The surface that this nanobody covers on its target, a bacterial DUF1844 domain-containing protein, is a largely hydrophobic patch of helix, bordered by charged side chains and a proline-containing loop. The structures and binding outcomes described here are all predictions, with no experimental measurements behind them.

Target sequence: MSSGDEKRGETFVMRGEARSASEESISFSTFIVGLGTAVLIHLGGAPNPETGQTEKDLPLARQNLDLLSMLRAKTRGNLTAEEEKLFDGLLADLRLRYVEATKR

Starting nanobody: EVQLLESGGGEVQPGGSLRLSCAASGFTFSSYAMSWYRQAPGKQREWVSTINSGGRTTYAESVKGRFTISRDNAKNTLYLQMSSLRAEDTAVYYCATIVLTFRGGRFSIKLYWGQGTLVTVKP

Computed backbone of the complex, before any changes:
């Protein structure tokens, strides 16, 4: 029954109740913004919340940026238009920041 | 426009309690992690606590067990309950968040700060 994604009512009728469940679950957009935040921190654009210090770690920034790029490719064809716009815009912003961080 | 406004600061005796609030606007509050920072006179701004969008909390070691961060997504408000206050907790407290915004046809992710609220712990 709970695996009945063939059942329209399960996925699509539970919007009112799913609003509550969605608040307990991370949305896809919230998830990718969280990964983008990690990139921003490792680029030195914000303090690390566990140490309170602003530090560049360009290898980690690149690693997380590559993860985001992989996720963008793997999600092709499966995002809403709004999710696509947000993900592409975030990647464009972070890639520009990465390039700027490597030039001095 | 992202705006963060702290309130609830004041003077308190050692061992006392205060509750700080941060009213947020200009972004989808429930989708973002929220943090408190503080800055004592003559010192660098330091991280205090973070609550993520799912409600998971983390704390600086110096405040763990004494401070509790929470959020009310219906009111777009972040809180910091401070107890067992000490002289070393005297600082201006800031609400902060990293938000993806859209402006001029372009997305940008960036750190935002409030104006701060002063907490003074006095004998």
């Amino acid at each position: 029954m709970s695996s009945g994604d063939e059942k329209r009512g399960e996925t699509f009728v539970m919007r009112g109740e799913a609003r509550s469940a969605s608040e307990e679950s991370i949305s896809f957009s919230t998830f990718i913004v969280g990964l983008g935040t990690a990139v921003l921190i490792h680029l030195g654009g914000a303090p690390n919340p566990e140490t309170g210090q602003t530090e560049k770690d360009l290898p980690l920034a690149r690693q997380n940026l590559d993860l985001l790029s992989m996720l963008r490719a793997k999600t092709r064809g499966n995002l809403t238009a709004e999710e696509e716009k947000l993900f592409d815009g975030l990647l464009a912003d972070l890639r520009l920041r990465y390039v700027e961080a490597t030039k001095r | 426009e992202v705006q963060l406004l702290e309130s609830g600061g004041g003077e308190v005796q050692p061992g006392g309690s205060l509750r700080l609030s941060c009213a947020a606007s200009g972004f989808t509050f429930s989708s973002y992690a929220m943090s408190w920072y503080r800055q004592a006179p003559g010192k660098q701004r330091e991280w205090v606590s973070t609550i993520n969008s799912g409600g998971r909390t983390t704390y600086a070691e110096s405040v763990k067990g004494r401070f509790t961060i929470s959020r009310d997504n219906a009111k777009n408000t972040l809180y910091l309950q401070m107890s067992s206050l000490r002289a070393e907790d005297t600082a201006v407290y800031y609400c902060a968040t990293i938000v993806l915004t859209f402006r001029g046809g372009r997305f940008s992710i960036k750190l935002y700060w409030g104006q701060g609220t002063l907490v003074t712990v006095k004998p």

Numbering is sequential along each chain. Target residues are labelled as such, and all others belong to the binder.

At the start, CDR3 supplies most of the interface: I98, L100, F107 and I109 lie against the helices, while L111 meets the loop at target A46 and P47. Y32 of CDR1 rests on target V33, and the framework residues Y37 and W47 also reach the loop. Each mutant is made from, and compared with, the best design so far, called the working design.

## Mutant 1: Y32K/I98R

The predicted consequence of Y32K/I98R is greatly weakened binding. Beforehand, Y32 covers target V33, and I98 sits among target T37, L40 and A46. The mutant has no reliable pose, plausibly because two positive charges now face a mostly nonpolar surface that offers little in exchange for lost water.

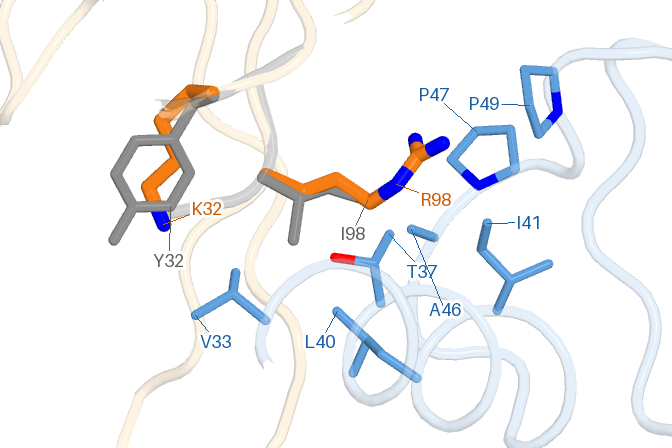
Y32K/I98R laid onto the earlier pose near target V33, T37, L40 and A46, with old side chains gray, new ones orange and target residues blue. Each close-up shows one of several predicted models, with close polar atoms joined by dashes; some don't hold up in repeat predictions, and the text doesn't count them.

## Mutant 2: S31I/L100Y

S31I/L100Y is predicted to weaken binding severely. S31 in CDR1 only grazes target T30, whereas L100 nestles among target V33, L86 and L90. No convincing complex emerges after the swaps. Tyrosine may be too large and polar for the leucine's niche, although S31I could share the blame.

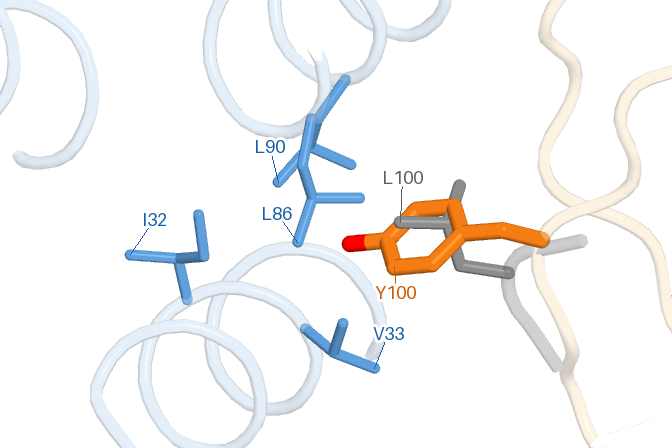
L100Y beside target I32, V33, L86 and L90.

## Mutant 3: S31E/K110Y

The computed binding call for S31E/K110Y is a large loss. S31 and the CDR3 residue K110 make only glancing contact, with target T30 and R97 respectively, yet the mutant cannot be placed with confidence. Both swaps make the binder more negative, but such slight contacts do not explain the result.

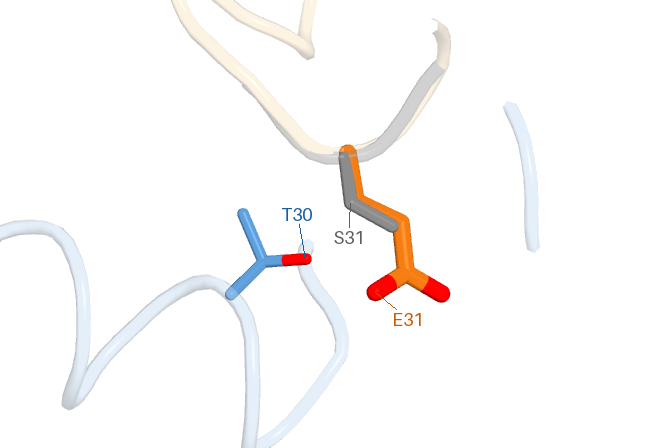
S31E laid onto the earlier pose beside target T30.

## Mutant 4: I109L/L111M

The expected consequence of I109L/L111M is strengthened binding, and this becomes the working design. I109 lay against target L40 and L90. In a shifted pose, L109 meets target G36, T37 and L40 while keeping the backbone hydrogen bonds to target D93 and R97. M111 retains the contacts with target A46 and P47. Leucine's different branching or methionine's flexibility may give a closer fit, but the two effects cannot be separated.

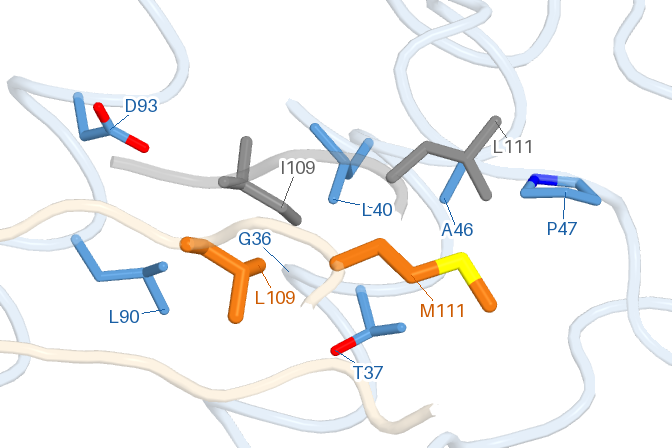
I109L/L111M among target G36, T37, L40, A46, P47 and L90.

## Mutant 5: R56L/K110R

R56L/K110R weakens binding in the model. R56 in CDR2 had no stable partner, and K110 skimmed target R97. The binder now adopts a different pose, with L56 brushing target G89 and R110 forming a salt bridge to target E50. The new ion pair apparently does not compensate for leaving the earlier arrangement.

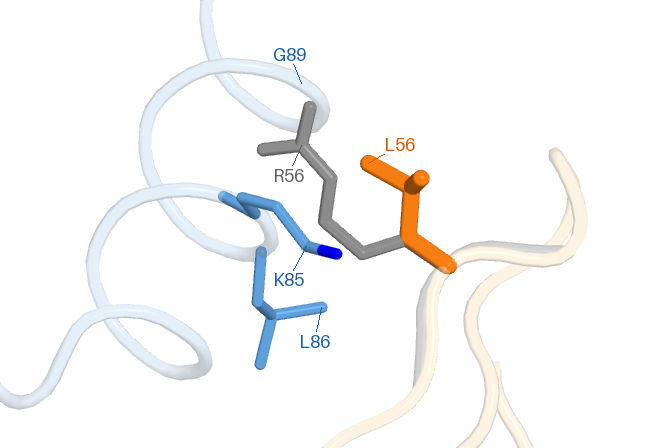
R56L near target K85, L86 and G89, with the old binder laid onto the new pose.

## Mutant 6: R56N/M111L

The predicted call for R56N/M111L is a large loss of binding. R56 had no lasting contact, M111 lay on target A46 and P47, and the mutant's placement is uncertain. Since leucine reached those same loop residues in the starting design, the contacts leave this loss unexplained.

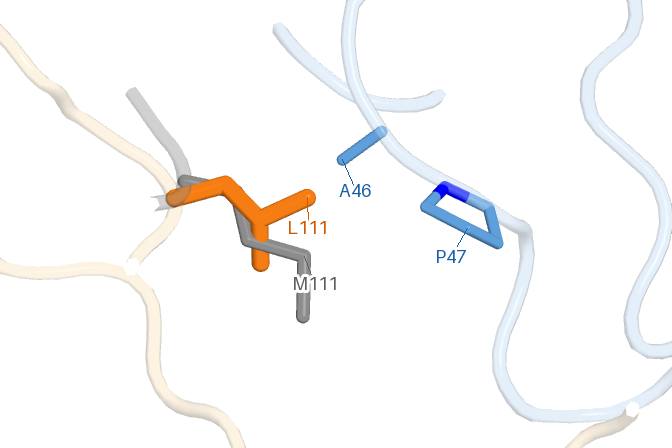
M111L beside target A46 and P47.

## Mutant 7: F107H/L109V

The modelled consequence of F107H/L109V is much weaker binding. F107 spanned target K85, L86 and G89, and L109 reached target G36, T37 and L40. No dependable pose remains. Histidine is smaller and more polar than phenylalanine, and valine is shorter than leucine, so both hydrophobic contacts may suffer at once.

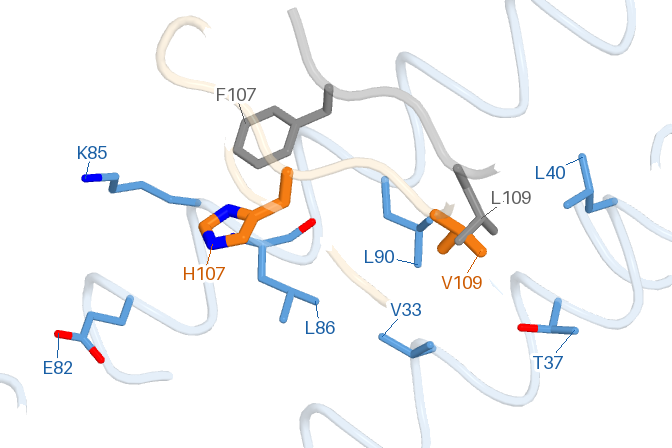
F107H/L109V with target T37, L40, K85, L86 and L90.

## Mutant 8: N52V/L100H

N52V/L100H is expected to weaken binding. Position 52 in CDR2 has no regular partner either way, but H100 keeps only target L86, giving up target V33 and L90. As the pose shifts, F107 trades target K85 for target L90 and D93, and S108 loses its hydrogen bond to target R97. Like tyrosine, histidine seems a poor match for this aliphatic niche.

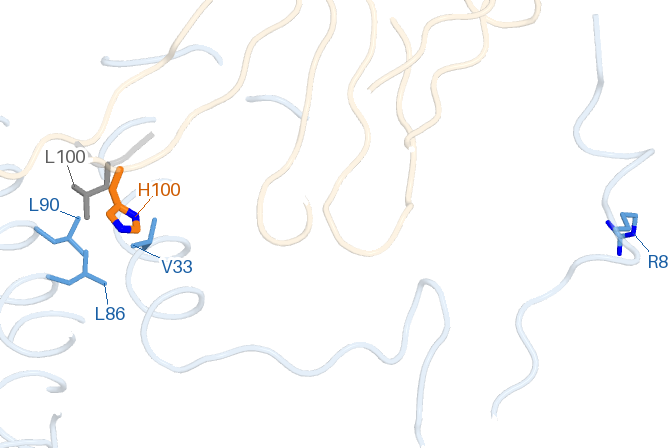
L100H near target V33, L86 and L90.

## Mutant 9: N52D/F102E

The computed binding call for N52D/F102E is a gain, and both swaps enter the working design. F102 in CDR3 rested against target K85, whereas E102 forms a salt bridge with it in a shifted pose. Matching the lysine's charge is the likeliest explanation. D52 makes no stable contact, though an indirect contribution remains possible.

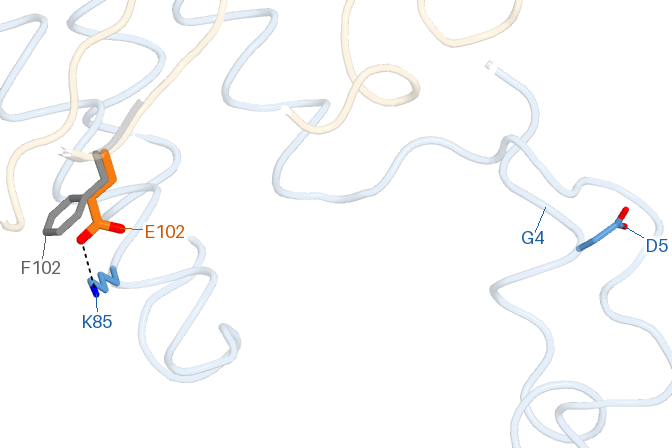
F102E with target G4, D5 and K85.

## Mutant 10: S108T/K110R

The predicted consequence of S108T/K110R is preserved binding, so the working design stands. T108 loses the serine's hydrogen bond to target R97 and only grazes target D93 and R97. R110, like the lysine, skims target L40 and R97. That hydrogen bond therefore appears dispensable here.

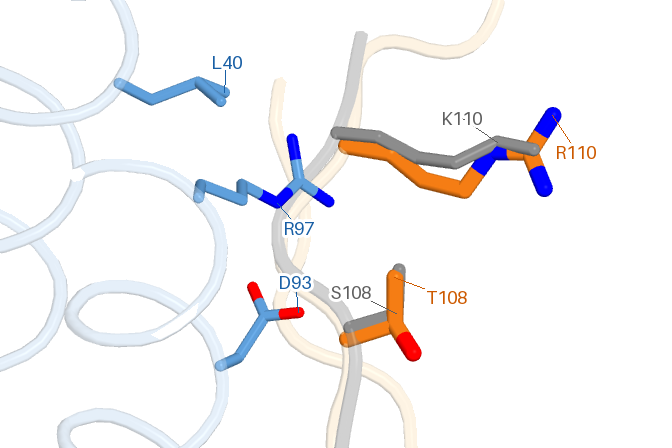
S108T/K110R beside target L40, D93 and R97.

## Mutant 11: R106Y/S108R

R106Y/S108R weakens predicted binding. In CDR3, Y106 gives up the arginine's faint contact with target L96, while R108 replaces a hydrogen bond to target R97 with a nearby positive charge. Because losing that bond was tolerated with threonine, repulsion is the more probable cause.

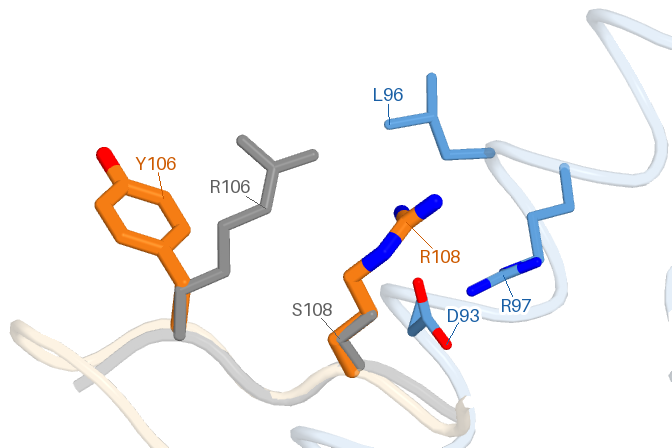
R106Y/S108R near target D93, L96 and R97.

## Mutant 12: G55R/L109S

The modelled call for G55R/L109S is a large loss of binding. G55 in CDR2 has no steady partner, but in the working design L109 now lies against target G36, L40 and L90. The mutant yields no trustworthy pose. Serine could still offer backbone hydrogen bonds, so the missing hydrophobic side chain is the leading suspect.

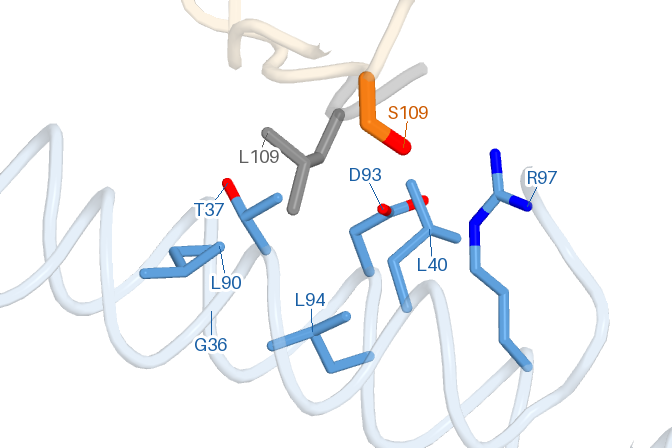
L109S among target G36, L40, L90, D93 and R97.

## Mutant 13: S31R/F107V

The expected consequence of S31R/F107V is weakened binding. R31 turns a light touch on target T30 into packing against target S29 and T30, but V107 loses target K85 and L86, keeping only target G89. The pose shifts: T50 gains target P49, while L100, L109 and M111 lose target V33, G36 and A46 respectively. Valine probably lacks the reach of the phenyl ring.

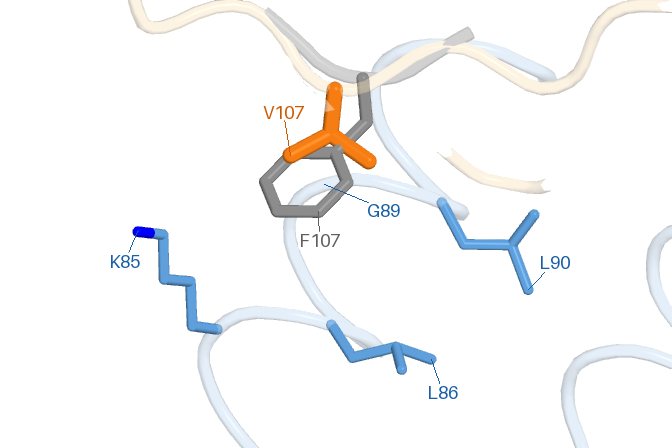
F107V beside target K85, L86, G89 and L90.

## Mutant 14: I98Y/L109I

I98Y/L109I is predicted to weaken binding sharply. I98 fitted against target T37 and A46, and L109 against target G36, L40 and L90, but the mutant has no credible placement. Isoleucine at 109 was accommodated in the starting design, which points tentatively to crowding by the bulky Y98.

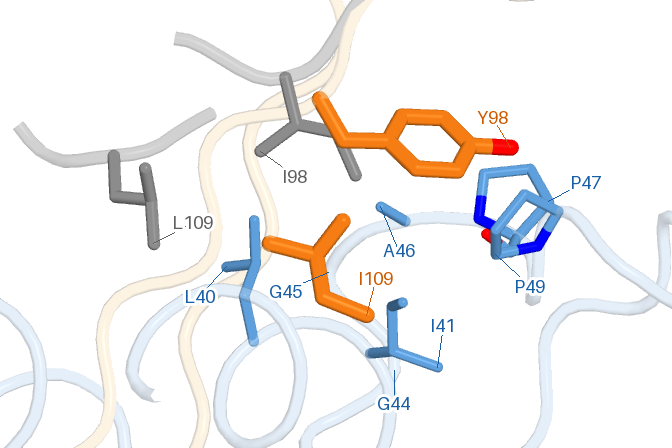
I98Y/L109I laid onto the earlier pose near target L40, I41, A46 and P47.

## Mutant 15: G54A/T58H

The computed binding call for G54A/T58H is essentially no change, and neither CDR2 swap is kept. A54 loses a marginal contact with target E24, the previously unengaged position 58 brushes target E50, and W47 picks up target G52. These peripheral exchanges seem to matter little.

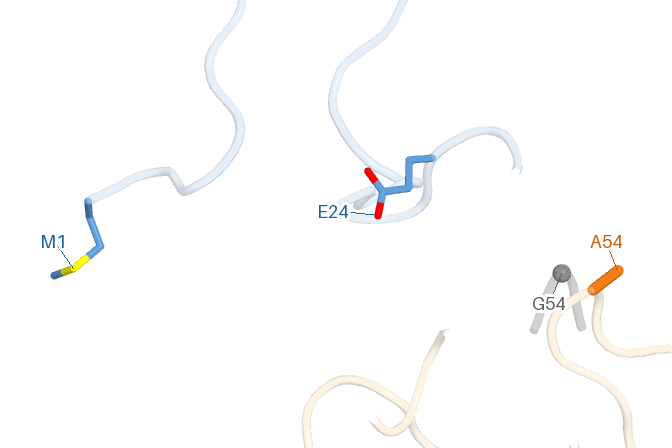
G54A with target M1 and E24.

## Mutant 16: T58K/K110G

The modelled consequence of T58K/K110G is preserved binding, leaving the working design unchanged. K58 gains a salt bridge to target E50 where threonine had no partner. G110 still skims target L40 but no longer target R97. The new ion pair may be worth little, or the flexibility of glycine may offset it.

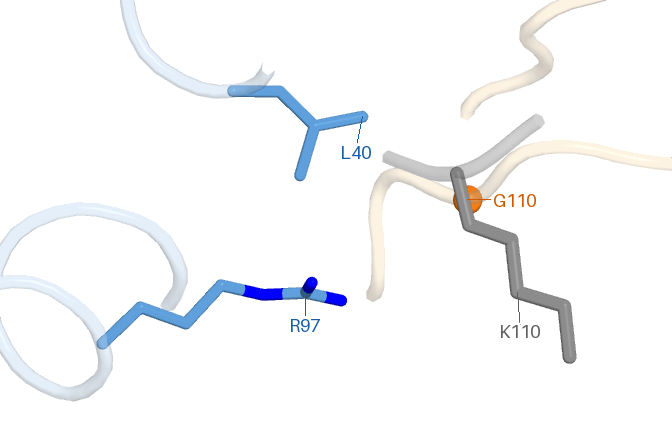
K110G beside target L40 and R97.

## Mutant 17: R56L/K110Y

R56L/K110Y weakens binding in the prediction. Neither new side chain holds the target, and the light contacts of K110 disappear. In a shifted pose, I98 gains target L40, and R106 and S108 make polar contacts with target D93, but L109 loses target G36 and M111 loses target A46. The cost may be indirect, arising from how CDR3 is seated.

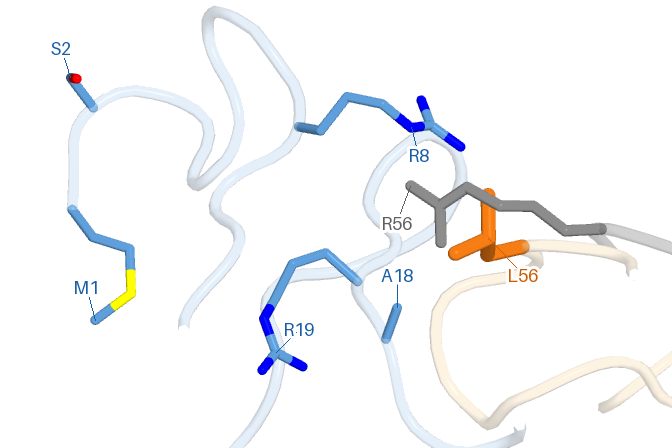
R56L with target M1, S2, R8, A18 and R19.

## Mutant 18: S53H/G54D

The predicted call for S53H/G54D is no appreciable change in binding, and the swaps are not carried forward. H53 rests on target T30, which serine only grazed, while D54 loses the faint contact with target E24. Again, this edge of CDR2 appears tolerant.

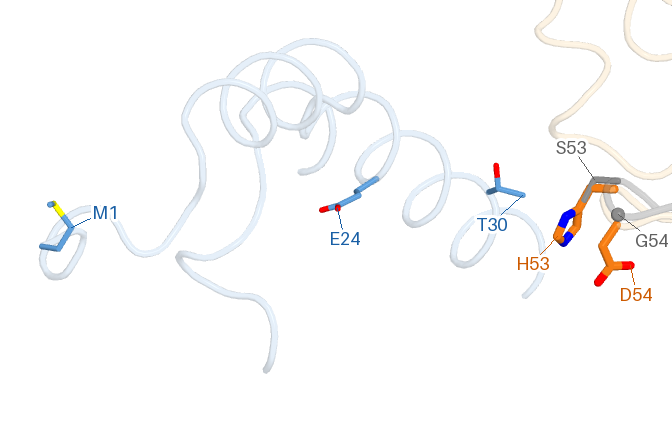
S53H/G54D near target M1, E24 and T30.

## Mutant 19: S35G/M111L

The expected consequence of S35G/M111L is preserved binding, so the working design is retained. Position 35 in CDR1 has no stable contact before or after, and L111 covers target A46 and P47 as methionine did. This suggests that the loss with R56N/M111L owes more to R56N, or to that combination, than to leucine itself.

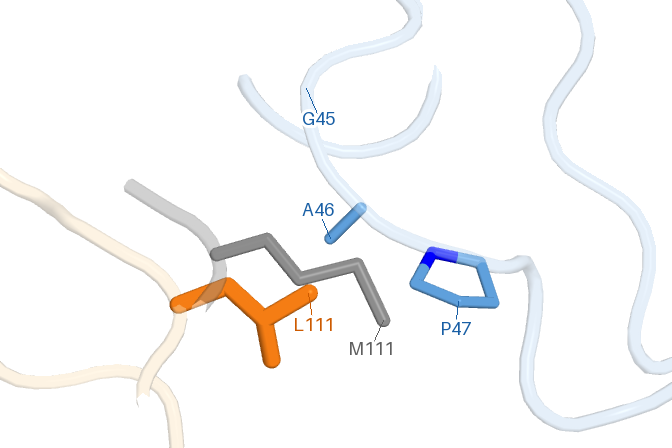
M111L beside target G45, A46 and P47.

## The design and its target

The best design of the series is mutant 9, which carries N52D/F102E/I109L/L111M relative to the start. It is predicted to bind far better than the starting nanobody, with moderate confidence in the modelled interface.

Final sequence: EVQLLESGGGEVQPGGSLRLSCAASGFTFSSYAMSWYRQAPGKQREWVSTIDSGGRTTYAESVKGRFTISRDNAKNTLYLQMSSLRAEDTAVYYCATIVLTERGGRFSLKMYWGQGTLVTVKP

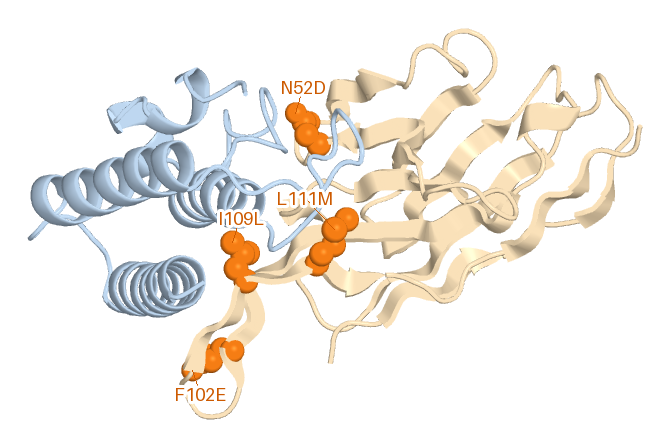
The whole final complex, with the target pale blue, the binder pale orange and the side chains of N52D/F102E/I109L/L111M as orange spheres.

The predictions favor a CDR3 whose hydrophobic side chains match the helices in size and shape: isoleucine at 98 against target T37 and A46, leucine at 100 among target V33, L86 and L90, and phenylalanine at 107 across target K85, L86 and G89. At 109 they favor leucine, with its side chain on target G36, L40 and L90 and its backbone hydrogen-bonded to target D93 and R97. Around this core, methionine or leucine at 111 covers target A46 and P47, and the aromatic Y32, W47 and W113 meet target V33, P49 and P47 respectively. At the charged border, the preference is for an acidic residue at 102 facing target K85 and a small, neutral one at 108 beside target R97.

The predictions disfavor charged, polar, oversized or shortened side chains in the core, as well as a positive charge at 108. Every mutant that replaces S31 or R56, or puts tyrosine at 110, also fares worse, although direct contacts do not show why, and added contacts from positions 53 and 58 bring no clear gain. Because all swaps come in pairs, each of these preferences for a single position remains an inference.